Researcher: The target is a DUF3617 domain-containing protein from Vibrionaceae: MKRKLLGLLMFSFPCLALSSGGYEVSVMVKDAEKELIFPSLEMPFFGQTVISHAGDCAYSGKLTQESETTIRLEGKMSCHYKEGDSFMDMPALSLDGSGQVASIELGDGDAHMWKYNVEVKPIN

The starting antibody Fv, numbered sequentially along each chain, is: VH: EVQLVESGAEVKKPGSSVKVSCKASGDISSNDAISWVRQAPGQGLEWMGGIIPFFELINYAQKFQGRVTITADESTSTAYMELSSLRSEDTAVYYCARGDPDGDSGSFTFTGFVVWGQGTTVTVSS VL: QSALTQPASVSGSLGQSVTISCTGSSSDVGENSVVSWYQQHPGKAPNLMIYDDNRPSGVSNRFSGSKSGNTASLTISGLQAEDEADYYCSSSLKYKNVVFGGGTKLTVL

In silico complex, binder last:
Amino acid sequence: MKRKLLGLLMFSFPCLALSSGGYEVSVMVKDAEKELIFPSLEMPFFGQTVISHAGDCAYSGKLTQESETTIRLEGKMSCHYKEGDSFMDMPALSLDGSGQVASIELGDGDAHMWKYNVEVKPIN
Amino acid sequence: EVQLVESGAEVKKPGSSVKVSCKASGDISSNDAISWVRQAPGQGLEWMGGIIPFFELINYAQKFQGRVTITADESTSTAYMELSSLRSEDTAVYYCARGDPDGDSGSFTFTGFVVWGQGTTVTVSS
Amino acid sequence: QSALTQPASVSGSLGQSVTISCTGSSSDVGENSVVSWYQQHPGKAPNLMIYDDNRPSGVSNRFSGSKSGNTASLTISGLQAEDEADYYCSSSLKYKNVVFGGGTKLTVL
């Protein structure tokens, strides 16, 4: 008595899944002549705040899932300069979950430029 | 031609929050920085923070960091400032202000405030 | 307190010139900062008079601004009665904090 082989393909829809090991986030901020390169932030879990330090500044980043294929980075930067403290909420970025570089630039030339550059890479 | 119109006066109790709106009229550039400046009775001007709405880039003055929330809604051309944990010393006129996007004061900067709202009086009393 | 120091009051007679000073720390009033001046009449919003050494359109040429060392100055020539007001300096780095001076009351005698 032969059992009919039901090929049970358990398809959940092919999920273009975000990285299960989290993301490595590289951040650079340029403010006029100052360029701050933050040590990479390892963000293994969505919703977790991770902090990195460069010069007089701390960058605090949080990743959340925005869609099945996109992630949202929310950053905050606090700086303790000789001339006074600065507290900044960075532009929120929607990024491809497979990895992406994004850059925002404000200014009228290199001497007056403000730049926020982010690269996200899946861990694994 | 660009005007900033603020919400009406408010009376609040200590420990509560207040949210003031600032609507820009005319053809709004969401690139323009909007600042919040307050003035207590008989006192000077005090910058609280500002926002560049297109990018949602927000700067806070140290004194107000953690108590102030600054946001914008580009679809309604409106910026908002919310001040929490109110005290009697928060009694003040709250202004929104911006630079001239076509002038030397420039857009994307928190300086050279050429356009001011009419001011919103917030009174904090028990 | 304010990081920018202004005299609490100044006075001058009609037709005279006065100068209002705004002195910062070594980092507040320098090449990379923009210093602006605002006039405020009682019950009114502030009005921009000068940013750095530039005068906005519609502001009288009796108003001028200058900066030397750690001091910015607002000069008002040919004093008129309507110049009686409070005057504030401010300093900012373009994409960063703004600070205001404590204000100067100008009395026209």

Modeller: All structures and outcomes here are computed predictions, unverified by measurement.

Researcher: Which binds more tightly, the starting design or the variant VH F55→G + VH I58→W + VL S27→N + VL N97→Q?

Modeller: The starting design, by a wide predicted margin. There, VH F55 lies against the target's hydrophobic P91, I104 and L106, while VH I58 pairs backbones with target D89. Glycine removes the ring covering that patch, a plausible cost, but the variant cannot be placed reliably enough to apportion blame.

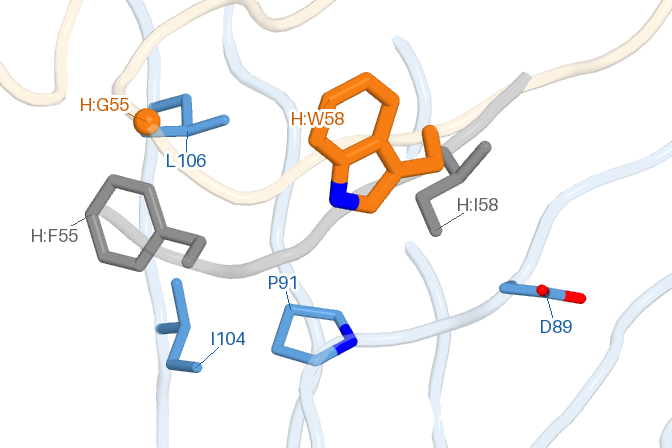
VH F55→G + VH I58→W overlaid on the earlier pose near target D89, P91, I104 and L106, with old side chains gray, new ones orange and target residues blue. Here and below, any dashes link polar atoms that lie close in one sampled model; the text counts only contacts that most of the models share.

Researcher: Characterise the effect of VH F55→M + VH L57→A + VL K96→W + VL N97→H.

Modeller: Very unfavourable: predicted binding suffers, and no dependable binding mode emerges. VH L57 normally nestles against target M88, P91 and W114, and alanine is probably too short to span them. VL K96's hydrogen bond to target Y81 is also at risk.

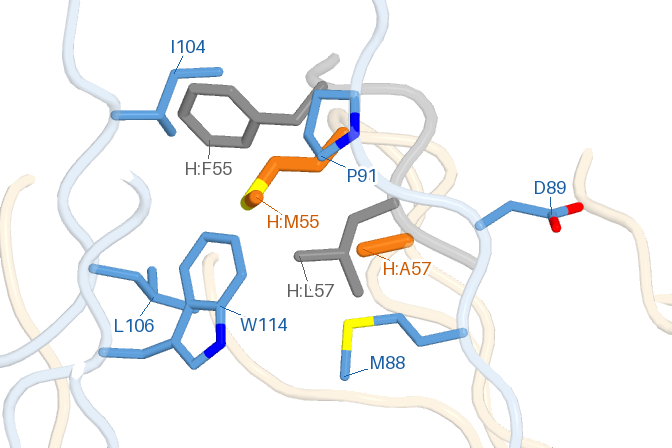
VH F55→M + VH L57→A beside target M88, P91, I104, L106 and W114.

Researcher: Would dropping VH L57→A + VL K96→Y + VL N97→G mean missing a better binder?

Modeller: No, expected binding declines steeply. The leucine is truncated again, and glycine removes the VL N97 side chain that hydrogen-bonds to target D85's backbone. With the variant's placement uncertain, the cause stays open.

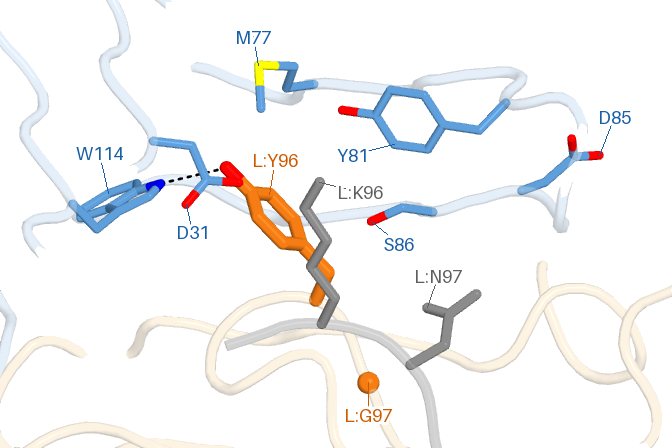
VL K96→Y + VL N97→G near target D31, Y81, D85 and S86.

Researcher: Is VH E56→I + VH I58→L + VH N59→Q + VL S27→H a stronger binder than the starting design?

Modeller: No, it is predicted to be far weaker, with no trustworthy pose. In the starting design, VH E56, I58 and N59 run alongside target M88 through M90, and VL S27 touches target E83. Reshaping several neighbours may upset the pairing with that target strand.

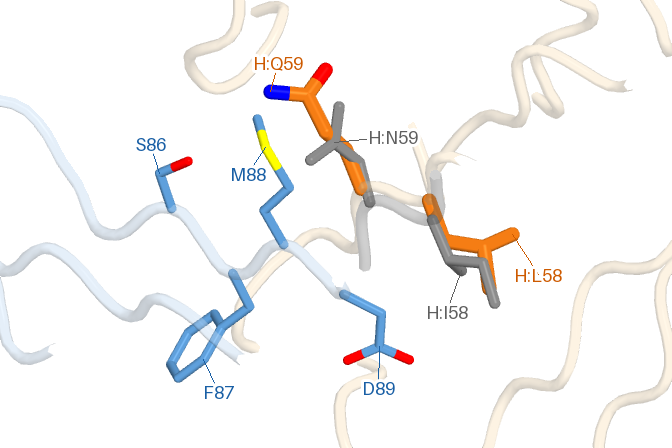
VH I58→L + VH N59→Q alongside target S86, F87, M88 and D89.

Researcher: Is binding worse or better with VL S27→R + VL D28→G + VL K96→M?

Modeller: Neither; computed binding is about unchanged. The pose shifts, and the longer arginine reaches target K82 as well as E83, while the glycine makes no lasting contact. Methionine removes a positive charge near target K34 but gives up the hydrogen bond and packing with target Y81. These effects may cancel, and the starting design remains the current lead.

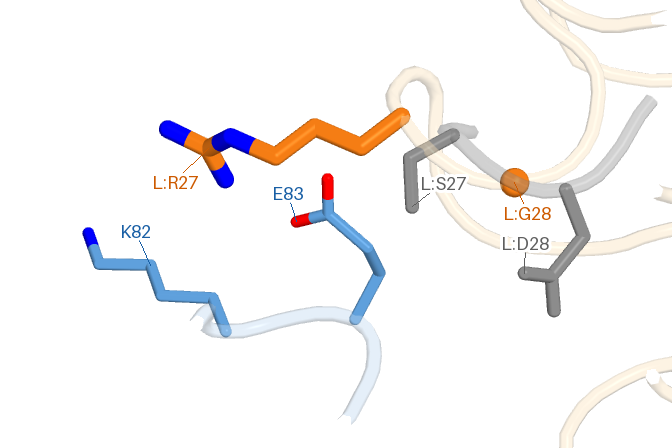
VL S27→R + VL D28→G beside target K82 and E83.

Researcher: Is VH N59→T + VH G103→F + VH F108→Y + VL Y95→I a weaker or stronger partner?

Modeller: Stronger, the prediction suggests, so this becomes the current lead. VL I95 contacts both target M88 and W114, where tyrosine packed only against W114; a compact, branched hydrophobe may fit there better. VH T59 retains contact with target M88, VH F103 has no stable partner, and VH Y108 lets go of target L106. No single substitution can take the credit.

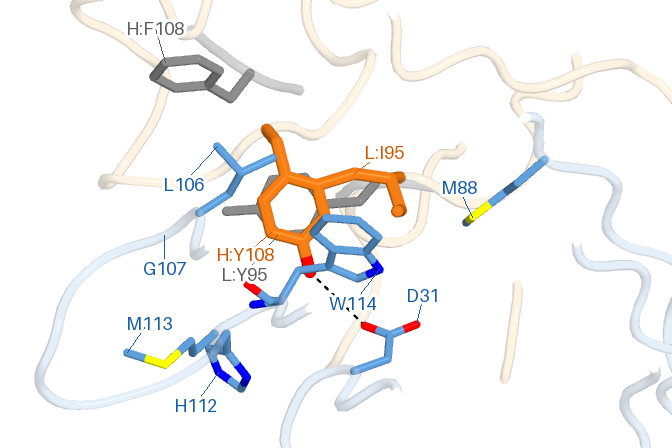
VL Y95→I + VH F108→Y near target M88, L106 and W114.

Researcher: Compare VH G106→S + VH Y108→F + VL N97→G with the current lead: which binds more tightly?

Modeller: The variant does, as modelled, and all three substitutions carry forward. In a shifted pose, the restored VH F108 rests on target L106 and G107. The serine and glycine shed only marginal contacts, and VH T59 loosens from target M88. VL K96 gains a backbone hydrogen bond to target S86, perhaps helped by the flexible glycine next door.

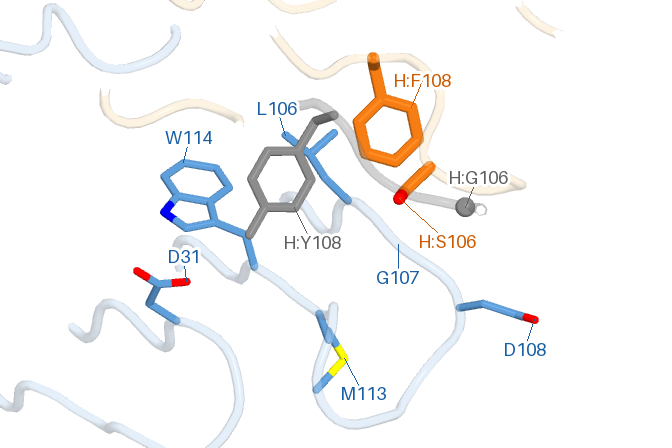
VH Y108→F + VH G106→S near target L106, G107 and D108.

Researcher: What is the effect of VH L57→I + VH I58→Y + VL K94→L?

Modeller: Strongly unfavourable for predicted binding. Both VH positions keep their partners, while VL L94 trades a hydrogen bond to target H112 for packing against target M88 and W114. However, the pose moves: despite new contacts elsewhere, VH F55 leaves target P91 and VH Y60 loses its hold on target D89. The altered shapes may displace these neighbours.

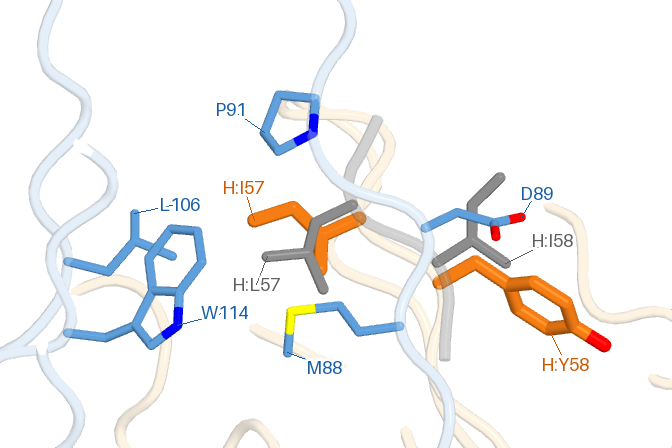
VH L57→I + VH I58→Y beside target M88, D89, P91 and W114.

Researcher: I'm tempted to drop VH F55→Y + VL V29→Y + VL K94→T. Would I miss a better binder?

Modeller: No, modelled binding declines. VH Y55 covers the same patch as phenylalanine, and VL Y29 stays clear of the target. VL T94 loses the bond to target H112 and only grazes target D31. VL L93's contact with target E83 and VL K96's bond to target S86 also vanish, suggesting a disturbed CDR-L3 loop.

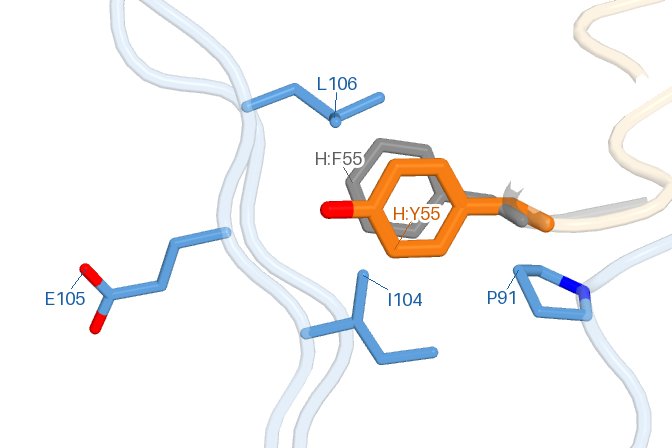
VH F55→Y beside target P91, I104 and L106.

Researcher: Is VH I58→H + VH S105→F + VL S26→V + VL I95→L stronger than the current lead?

Modeller: No, much weaker in the prediction. VH H58 preserves the backbone pairing, yet VH Y60 loses its packing against target F87 and D89 and its hydrogen bond to the latter. Leucine, branching differently from isoleucine, keeps target W114 but misses target M88. VH F105's new contact with target H112 apparently cannot compensate, and VL V26 engages nothing.

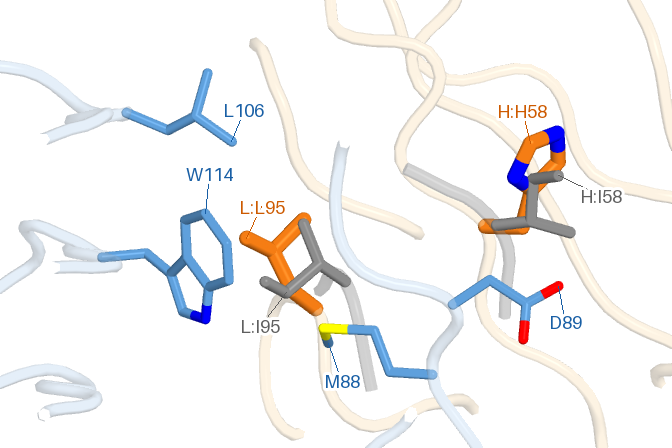
VH I58→H + VL I95→L near target M88, D89 and W114.

Researcher: Is binding worse or better with VH F55→G + VH L57→I + VL V29→T?

Modeller: Far worse, as computed. Without its ring, VH position 55 merely brushes target P91. The pose shifts, and VH I57 and F54 reach target L106, but VH I58 and Y60 lose packing along the target strand. VL T29 remains out of contact. Neighbouring hydrophobes seem a poor replacement for the ring.

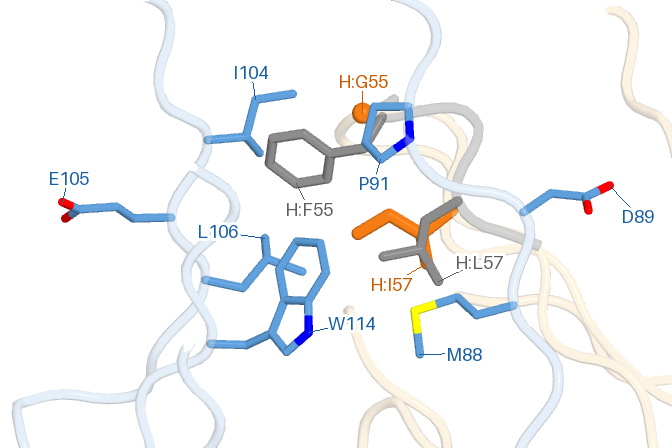
VH L57→I + VH F55→G near target M88, P91, I104, L106 and W114.

Researcher: Is VH T59→V + VH F108→D + VL D28→Q + VL V29→T a weaker or stronger partner?

Modeller: Apparently neither; predicted binding is similar, so the current lead stands. Nonpolar valine settles against target M88, while aspartate gives up the ring's contacts with target L106 and G107. The VL substitutions change little locally. New hydrogen bonds to target D85 and E83 may offset the losses, which include VL K96's bond to target S86.

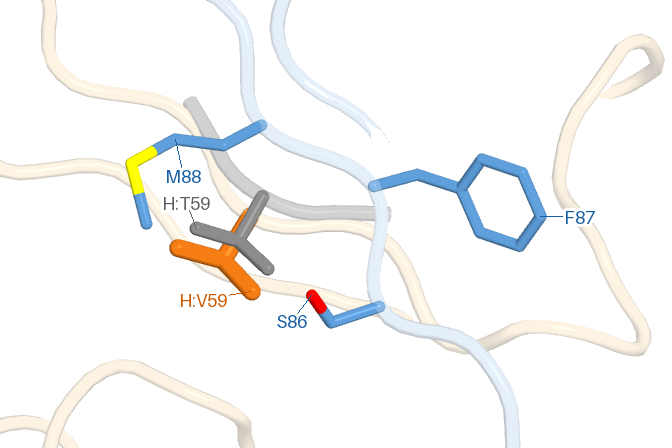
VH T59→V alongside target S86, F87 and M88.

Researcher: Which binds more tightly, the current lead or VH F55→Y + VH S106→K + VH F108→Y + VL D28→P?

Modeller: The variant is predicted to, and it becomes the current lead. VH Y55 keeps target P91, I104 and L106, and VH Y108 keeps target L106. VH K106 just reaches target D108, while proline removes a negative charge near target E83. Better charge matching is plausible, but such faint contacts don't establish the reason.

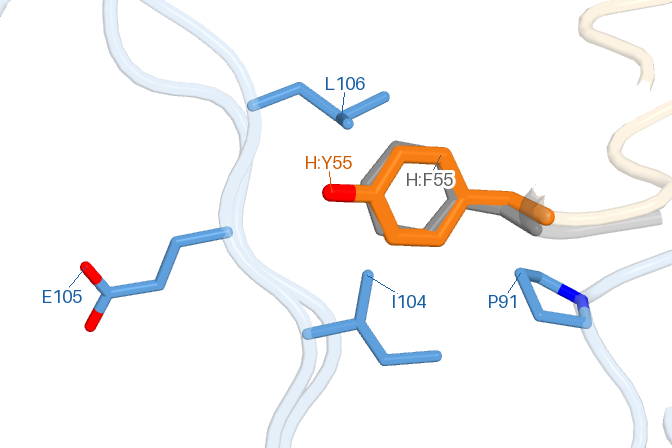
VH F55→Y with target P91, I104, E105 and L106.

Researcher: Characterise the effect of VH L57→A + VH S105→D + VH S107→G + VL K96→Y.

Modeller: Very unfavourable: expected binding falls sharply. Alanine retains target P91 but no longer reaches target M88 or W114. VL Y96 contacts both, yet forfeits the lysine's salt bridge to target D31, which VL K94 takes over. VH D105 and G107 hardly engage, and VH Y55 and Y60 lose some packing. The rearrangement probably fails to replace the leucine's bulk.

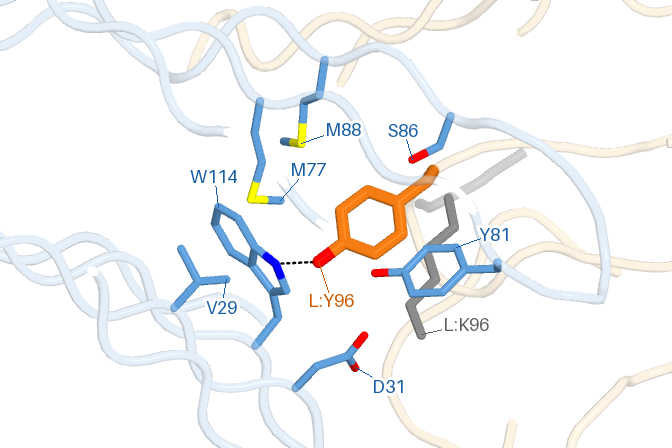
VL K96→Y near target D31, Y81, S86, M88 and W114.

Researcher: Would leaving out VH I58→R + VH S107→N + VL N32→F mean missing a better binder?

Modeller: No, predicted binding declines. Arginine keeps the backbone bond and packing with target D89, and neither other new residue makes lasting contact. VL L93 slips off target E83, but the contacts offer no clear explanation.

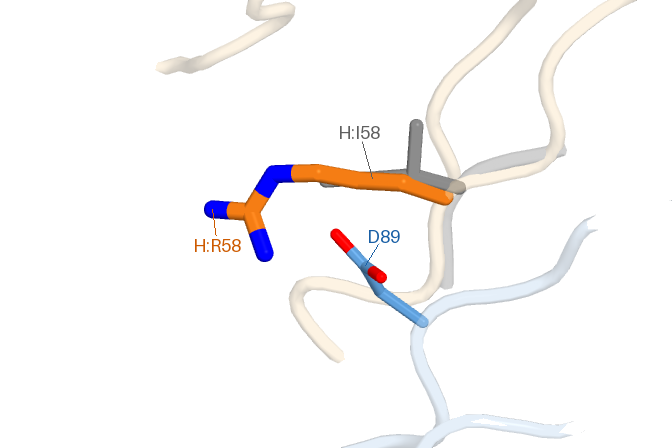
VH I58→R beside target D89.

Researcher: Which design is best overall?

Modeller: The one carrying VH F55→Y + VH N59→T + VH G103→F + VH G106→K + VH F108→Y + VL D28→P + VL Y95→I + VL N97→G, predicted to bind far better than the start. Its sequence is: VH: EVQLVESGAEVKKPGSSVKVSCKASGDISSNDAISWVRQAPGQGLEWMGGIIPFYELITYAQKFQGRVTITADESTSTAYMELSSLRSEDTAVYYCARGDPDFDSKSYTFTGFVVWGQGTTVTVSS VL: QSALTQPASVSGSLGQSVTISCTGSSSPVGENSVVSWYQQHPGKAPNLMIYDDNRPSGVSNRFSGSKSGNTASLTISGLQAEDEADYYCSSSLKIKGVVFGGGTKLTVL

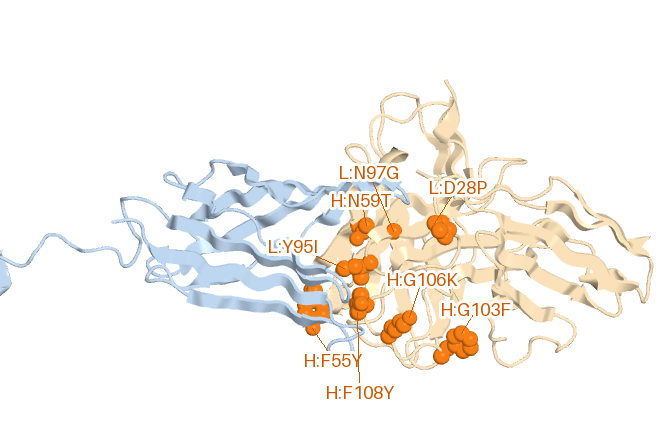
The final complex, with the target pale blue, the binder pale orange and side chains differing from the start as orange spheres.

Researcher: What does this target want from a binder?

Modeller: The predictions favour backbone pairing flanked by hydrophobic packing. VH I58 and Y60 pair with target D89 and F87, supported by VH Q62 and Q65. Alongside, they favour an aromatic ring at VH 55 over target P91, I104 and L106, with leucine at VH 57 and isoleucine at VL 95 against target M88 and W114. Lysine at VL 96 suits target D31 and Y81. A ring at VH 108 can cover target L106 but seems dispensable.

They argue against stripping the ring from VH 55, shortening or rebranching VH L57, and replacing VH I58 or VL K94. Every variant doing so has weaker predicted binding, even where backbone pairing survives. Since the substitutions come in groups, each of these preferences remains an inference.